The target is a lipoprotein with this sequence: MKKLVLAASIALLTACAAPQQQQINFMPQPVLSKSDIVKGSTFTFVSKDVRSAQYVALVDSGRNNIEPVHAKQNVRIALENALSEQFGSQGFRLTVNSENTLTLEVQEALVNVKHSVFENEMDAKVTLELTAETPKGKLVKSYNGSAKRTAPLSASDEDIEMVLNDVVNLVLKEIANDSELQTYMKDRFHD

The starting minibinder has this sequence: MSSSDVVITITRESSESERRLSENERETSSTSKRTIIYIDENGALVTEELTFNTIDRVVDDDD

All structures and binding effects described here are computational predictions, and only experiments could confirm them.

With the starting sequence as the template, what does Leu45Ile do in the binder's third strand? Predicted affinity stays about the same. The binder cannot be placed reliably on the target with either hydrophobic side chain, so there are no contacts to compare, and the swap is not kept.

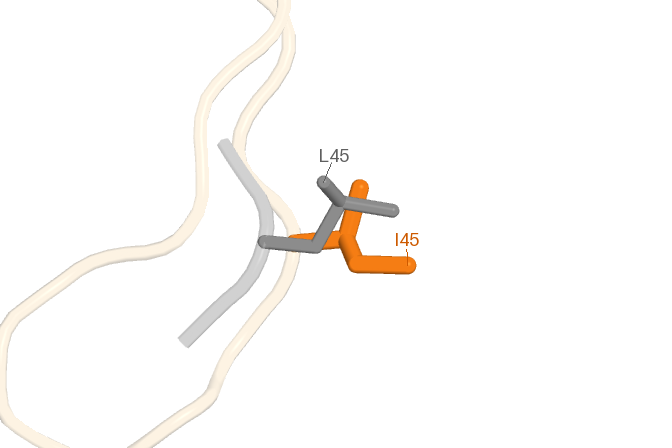
Leu45Ile is shown with the old side chain in gray and the new one in orange, with no target residue near enough to be drawn in blue. Each close-up shows one of several predicted models, with close polar atoms joined by dashes; the description keeps to bonds found in a majority of the models.

What happens when Glu48Asp and Leu50Phe are made together in the same strand? The pair is expected neither to help nor to hurt. One swap shortens an acidic side chain and the other adds an aromatic ring, but how the binder sits on the target remains uncertain. The template stays as it is.

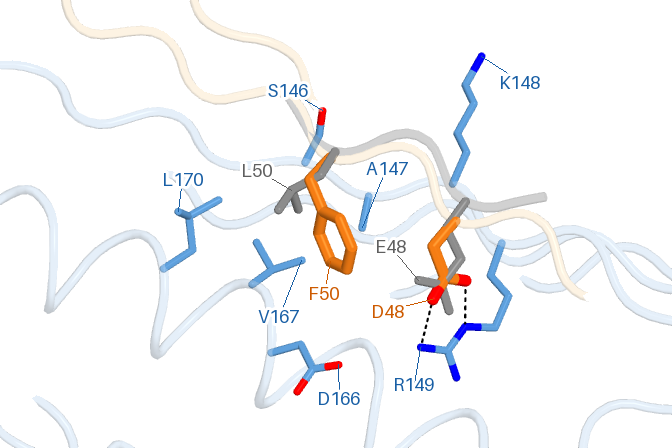
Glu48Asp and Leu50Phe are shown with target residues Ser146 to Arg149, Asp166, Val167 and Leu170.

How does a design with Thr51Asn, also in the third strand, compare? Its predicted affinity is essentially unchanged. Trading one small polar residue for another still gives no dependable binding arrangement, and Thr51 remains.

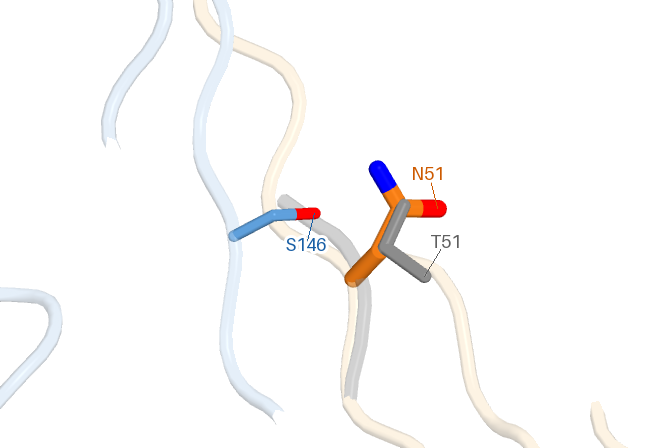
Thr51Asn is shown with the target's Ser146.

What comes of pairing Phe52Leu in the third strand with Asp61Tyr in the loop near the binder's C-terminus? Predicted affinity increases, and the binder now has a well-defined position on the target. Leu52 rests against the target's Glu174. Tyr61 lies against the target's Glu133 and the stretch from Pro135 to Lys138, forming a hydrogen bond to Glu133 and a backbone hydrogen bond with Lys136.

Tyrosine offers a broad ring that can cover a loop, whereas aspartate is small and might be repelled by Glu133. That is a plausible source of the gain, but the swaps come together and neither can take the credit alone. Both enter the template.

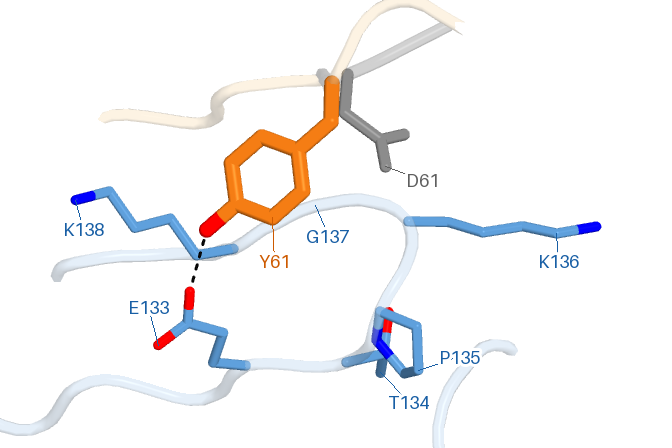
Asp61Tyr is shown with target residues Glu133 to Lys138.

What is the effect of Ile55Gln in the third strand? The modelled interaction is about as strong as before. Either residue forms a backbone hydrogen bond with the target's Ser142, a contact that needs no particular side chain. Nearby, the binder's Asn53 loses a backbone hydrogen bond to the target's Asn144 at no evident cost. The template keeps Ile55.

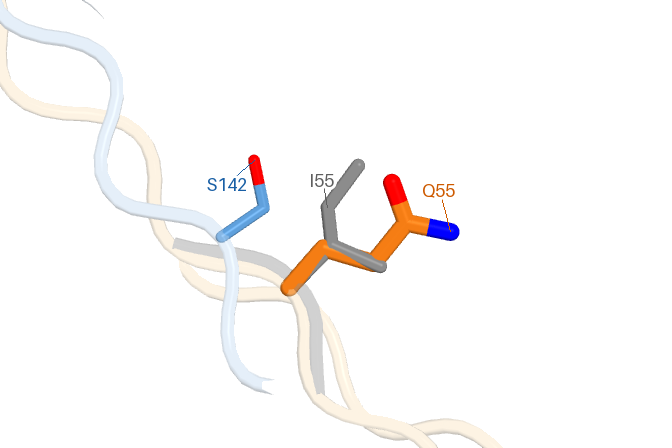
Ile55Gln is shown with the target's Ser142.

How does a design fare with both Leu50Pro and Leu52Phe in that strand? Predicted affinity hardly moves. Leu50 sits against the target's Ala147, while Pro50 only grazes Ser146 and Ala147. The restored Phe52 reaches more of the target than leucine does, meeting Tyr143, Asn144, Leu170 and Val171 as well as Glu174. Elsewhere, binder Asn53 gains a hydrogen bond to target Asn144, while binder Val46 and Thr54 lose contact with target Ala151 and Glu174, respectively.

Proline generally suits strands poorly, so the broader contact of phenylalanine may be offsetting a cost at position 50. Neither swap is carried forward.

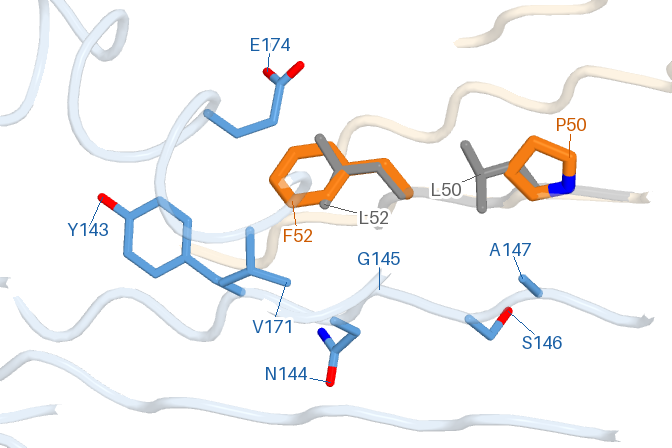
Leu50Pro and Leu52Phe are shown with target residues Tyr143 to Ala147, Val171 and Glu174.

Further along the strand, what does Arg57Lys do? It makes no appreciable difference to predicted affinity. The backbone hydrogen bond with the target's Val140 persists. Arginine puts its positive charge near the target's Lys138, and lysine avoids that close approach, but the repulsion seems to matter little. Arg57 stays.

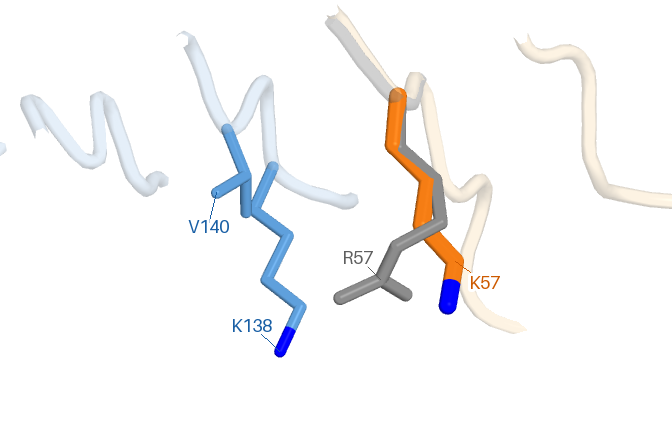
Arg57Lys is shown with the target's Lys138 and Val140.

What follows from Asn53Arg in the middle of the third strand? Predicted affinity is level with the template's. Arginine is longer and charged, yet it makes the same backbone hydrogen bonds to the target's Asn144, which suggests that the main chain does most of the work here. The swap is not adopted.

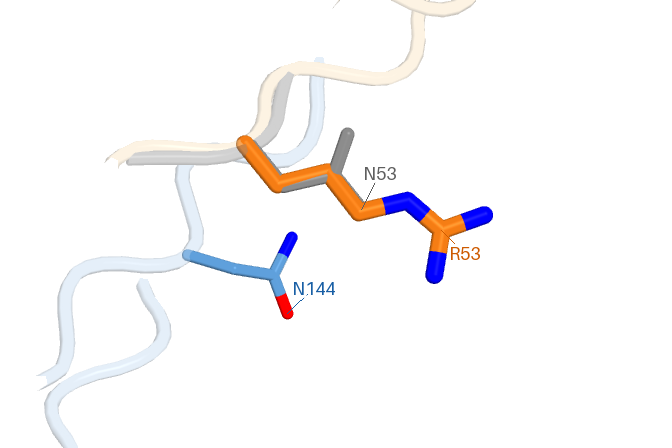
Asn53Arg is shown with the target's Asn144.

In the binder's second strand, how does Tyr38Arg turn out? The modelled interaction gets neither stronger nor weaker. Tyrosine only brushes the target's Arg149, and arginine places a like charge beside it. The binder's Asp60 also loses its salt bridge with the target's Arg188. Both changes look unfavorable, so the contacts do not explain why the design holds up. Tyr38 is retained.

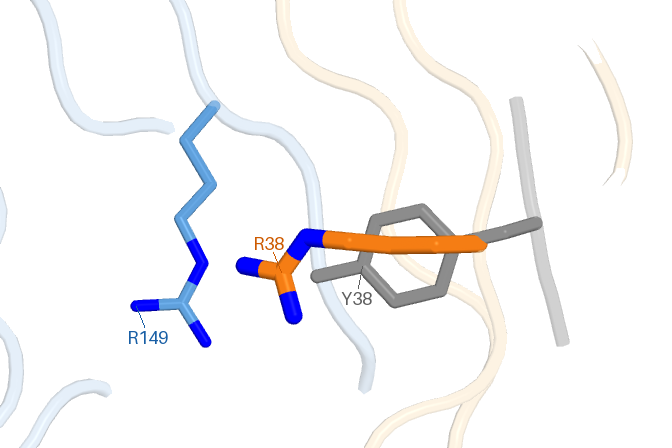
Tyr38Arg is shown with the target's Arg149.

What about Arg26Val, also in the second strand? Predicted affinity remains much the same. Arg26 has only a glancing contact with the target's Glu180, so there is probably little to lose when valine makes no lasting contact at all. A new hydrogen bond between binder Asn53 and target Asn144 brings no clear benefit, and the template is unchanged.

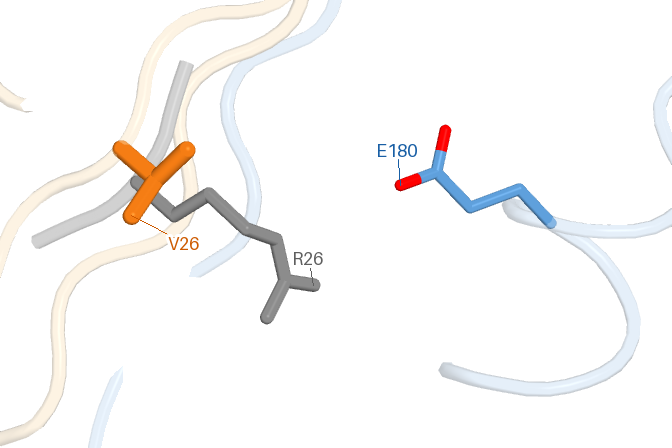
Arg26Val is shown with the target's Glu180.

Back in the third strand, what does Leu50Trp do? This swap is expected to help. Leucine contacts the target's Ala147, and tryptophan keeps that contact while extending to Asp166 and Val167 on a target helix. Its large ring system probably helps by covering surface between strand and helix that leucine cannot span. The earlier Phe50 design shows no such gain, but it has a smaller ring, a second swap and no settled position on the target. Trp50 joins the template.

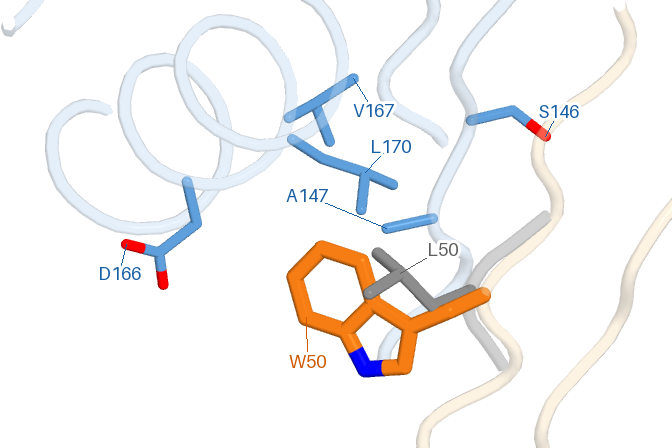
Leu50Trp is shown with the target's Ser146, Ala147, Asp166, Val167 and Leu170.

How do Ile55Ala and Asp60Glu act together in the third strand? They leave predicted affinity about where it is. Alanine keeps the backbone hydrogen bond with the target's Ser142, just as glutamine does, and glutamate preserves the salt bridge that aspartate makes with the target's Arg188. Each swap appears to retain the feature that the target touches. Neither is kept.

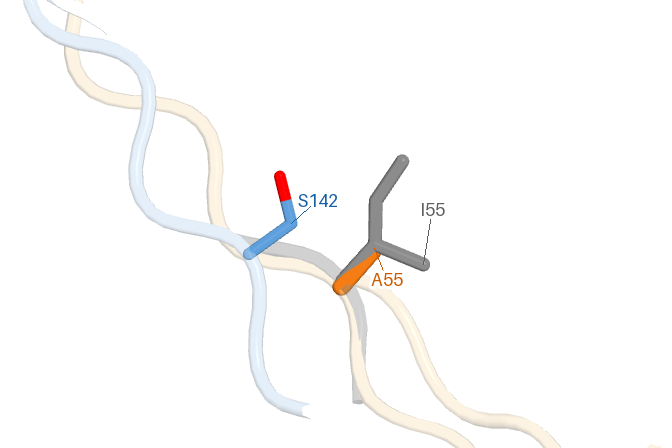
Ile55Ala is shown with the target's Ser142.

What is the result of Glu49Ala, next to the binder's Trp50? Predicted affinity decreases. The backbone hydrogen bond with the target's Lys148 survives, but Trp50 loses its contacts with the target's Asp166 and Val167. The cost may therefore be indirect, with glutamate helping to hold the strand so that its neighbor reaches the helix. The template keeps Glu49.

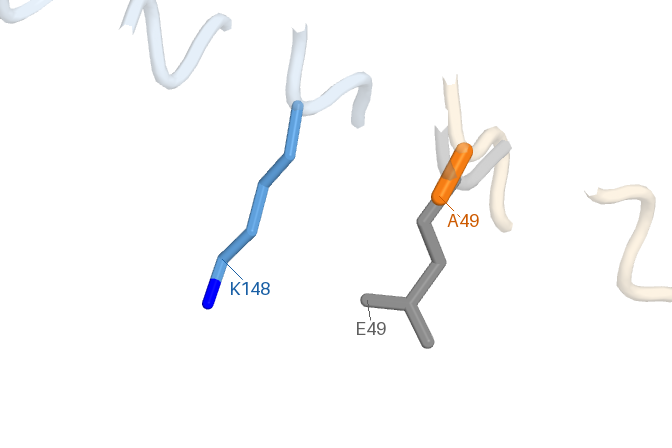
Glu49Ala is shown with the target's Lys148.

How does a design with Tyr38Asp in the second strand compare? Its predicted affinity is much lower. Tyrosine's faint contact with the target's Arg149 disappears, and aspartate forms no stable contact of its own despite carrying the opposite charge to that arginine. So small a change in contacts does not explain so large a loss. Since arginine is tolerated here, one possibility is that aspartate, a poor strand former, unsettles the binder's own sheet. Tyr38 stays.

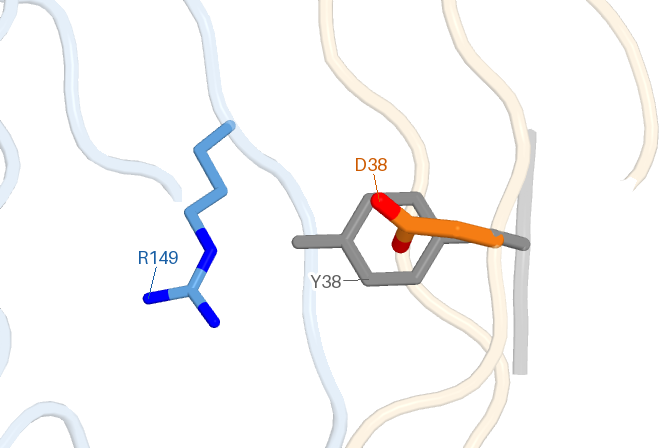
Tyr38Asp is shown with the target's Arg149.

What does Thr54Val do in the third strand? The modelled interaction gets stronger. Both residues nestle against the target's Tyr143 and Glu174, so no new partner accounts for the gain. Valine has nearly the shape of threonine, with a methyl group in place of the hydroxyl, and it probably better suits the ring of Tyr143 and the nonpolar stem of Glu174. Val54 becomes part of the template.

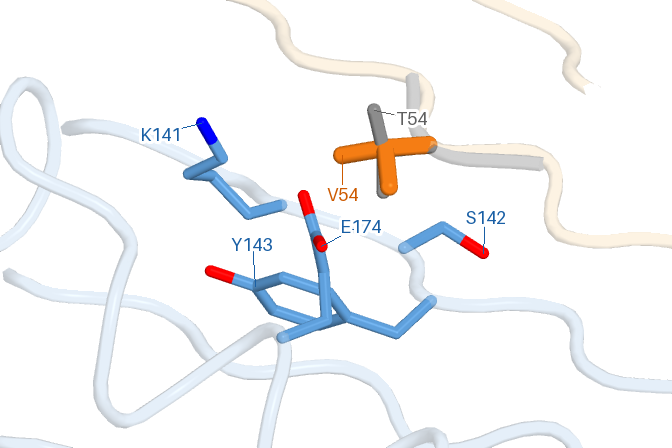
Thr54Val is shown with the target's Lys141, Ser142, Tyr143 and Glu174.

Toward the end of that strand, what is the effect of Val58Lys? Predicted affinity shows no real change. Valine lightly touches the target's Lys138 and Leu139, whereas lysine lies against the target's Tyr184 and brings its positive charge close to Arg188. The added contact and the repulsion may cancel out. Val58 is retained.

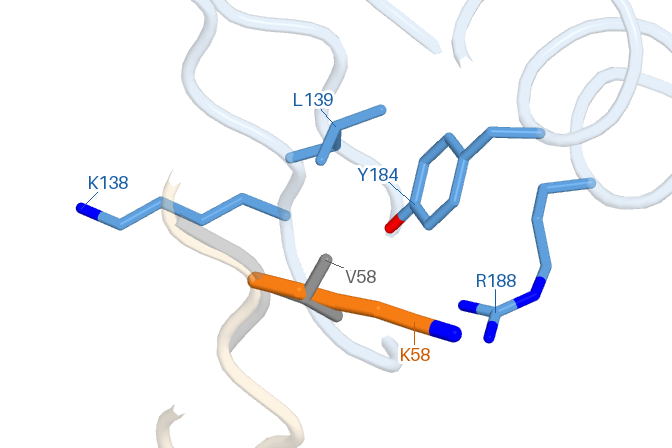
Val58Lys is shown with the target's Lys138, Leu139, Tyr184 and Arg188.

What happens when Val46Ile and Asp56Thr are combined in the third strand? Predicted affinity is higher. Ile46 meets the same target residues as valine, Arg149 and Ala151. Asp56 has a salt bridge with the target's Lys141 but also sits near the negatively charged Glu180. Thr56 stays against Lys141, replaces the salt bridge with a hydrogen bond and contacts the target's Leu139, where the binder's Val58 now settles too.

Relief of repulsion and better coverage of Leu139 may outweigh the lost salt bridge, although the larger Ile46 could also contribute and the two swaps are not tested separately. Both are kept.

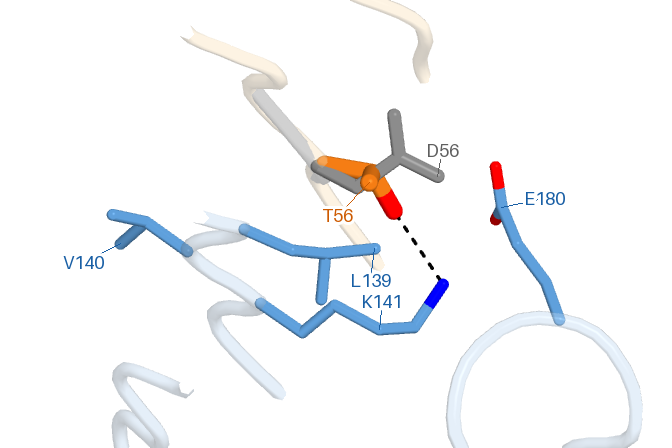
Asp56Thr is shown with the target's Leu139, Val140, Lys141 and Glu180.

The best design overall carries Val46Ile, Leu50Trp, Phe52Leu, Thr54Val, Asp56Thr and Asp61Tyr. Its predicted affinity is far higher than that of the starting design, and its interface is modelled with confidence.

Its sequence is: MSSSDVVITITRESSESERRLSENERETSSTSKRTIIYIDENGALITEEWTLNVITRVVDYDD

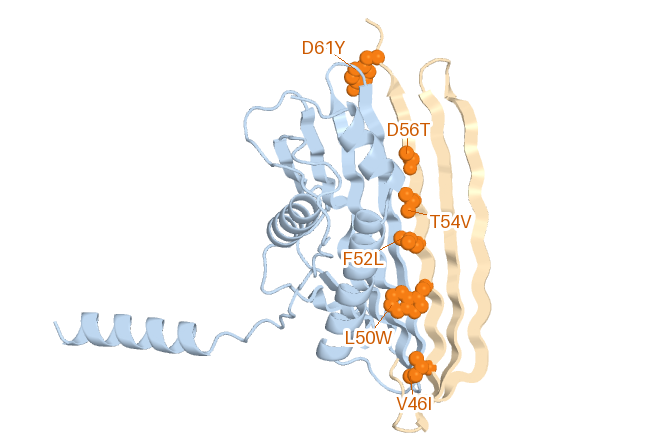
The whole final complex is shown with the target in pale blue, the binder in pale orange and the side chains that differ from the start as orange spheres.

For this target, the predictions favor a binder strand that pairs with the target strand running from Lys138 to Thr150. Binder residues 47, 49, 51, 53, 55, 57 and 59 supply the backbone hydrogen bonds. Positions 53, 55 and 57 tolerate the substitutions tried, while position 49 does better with glutamate than with alanine.

The side chains between them supply much of the remaining contact. The predictions favor a large aromatic residue at 50, where tryptophan reaches the target's Asp166 and Val167, and a small nonpolar residue at 54, against the target's Tyr143 and Glu174. On the evidence of paired swaps, they also favor a branched hydrophobic residue at 46, a neutral hydrogen-bonding residue at 56 and tyrosine at 61, along the target's loop at Pro135 and Lys136. Hydrophobic Leu52 against the target's Glu174 and acidic Glu48 in a salt bridge with the target's Arg149 round out the interface, though neither is shown to be essential.

The swaps to avoid are alanine at 49, which is expected to hurt and draws Trp50 off the target helix, and above all aspartate at 38, which sharply lowers predicted affinity even though that position makes little contact with the target.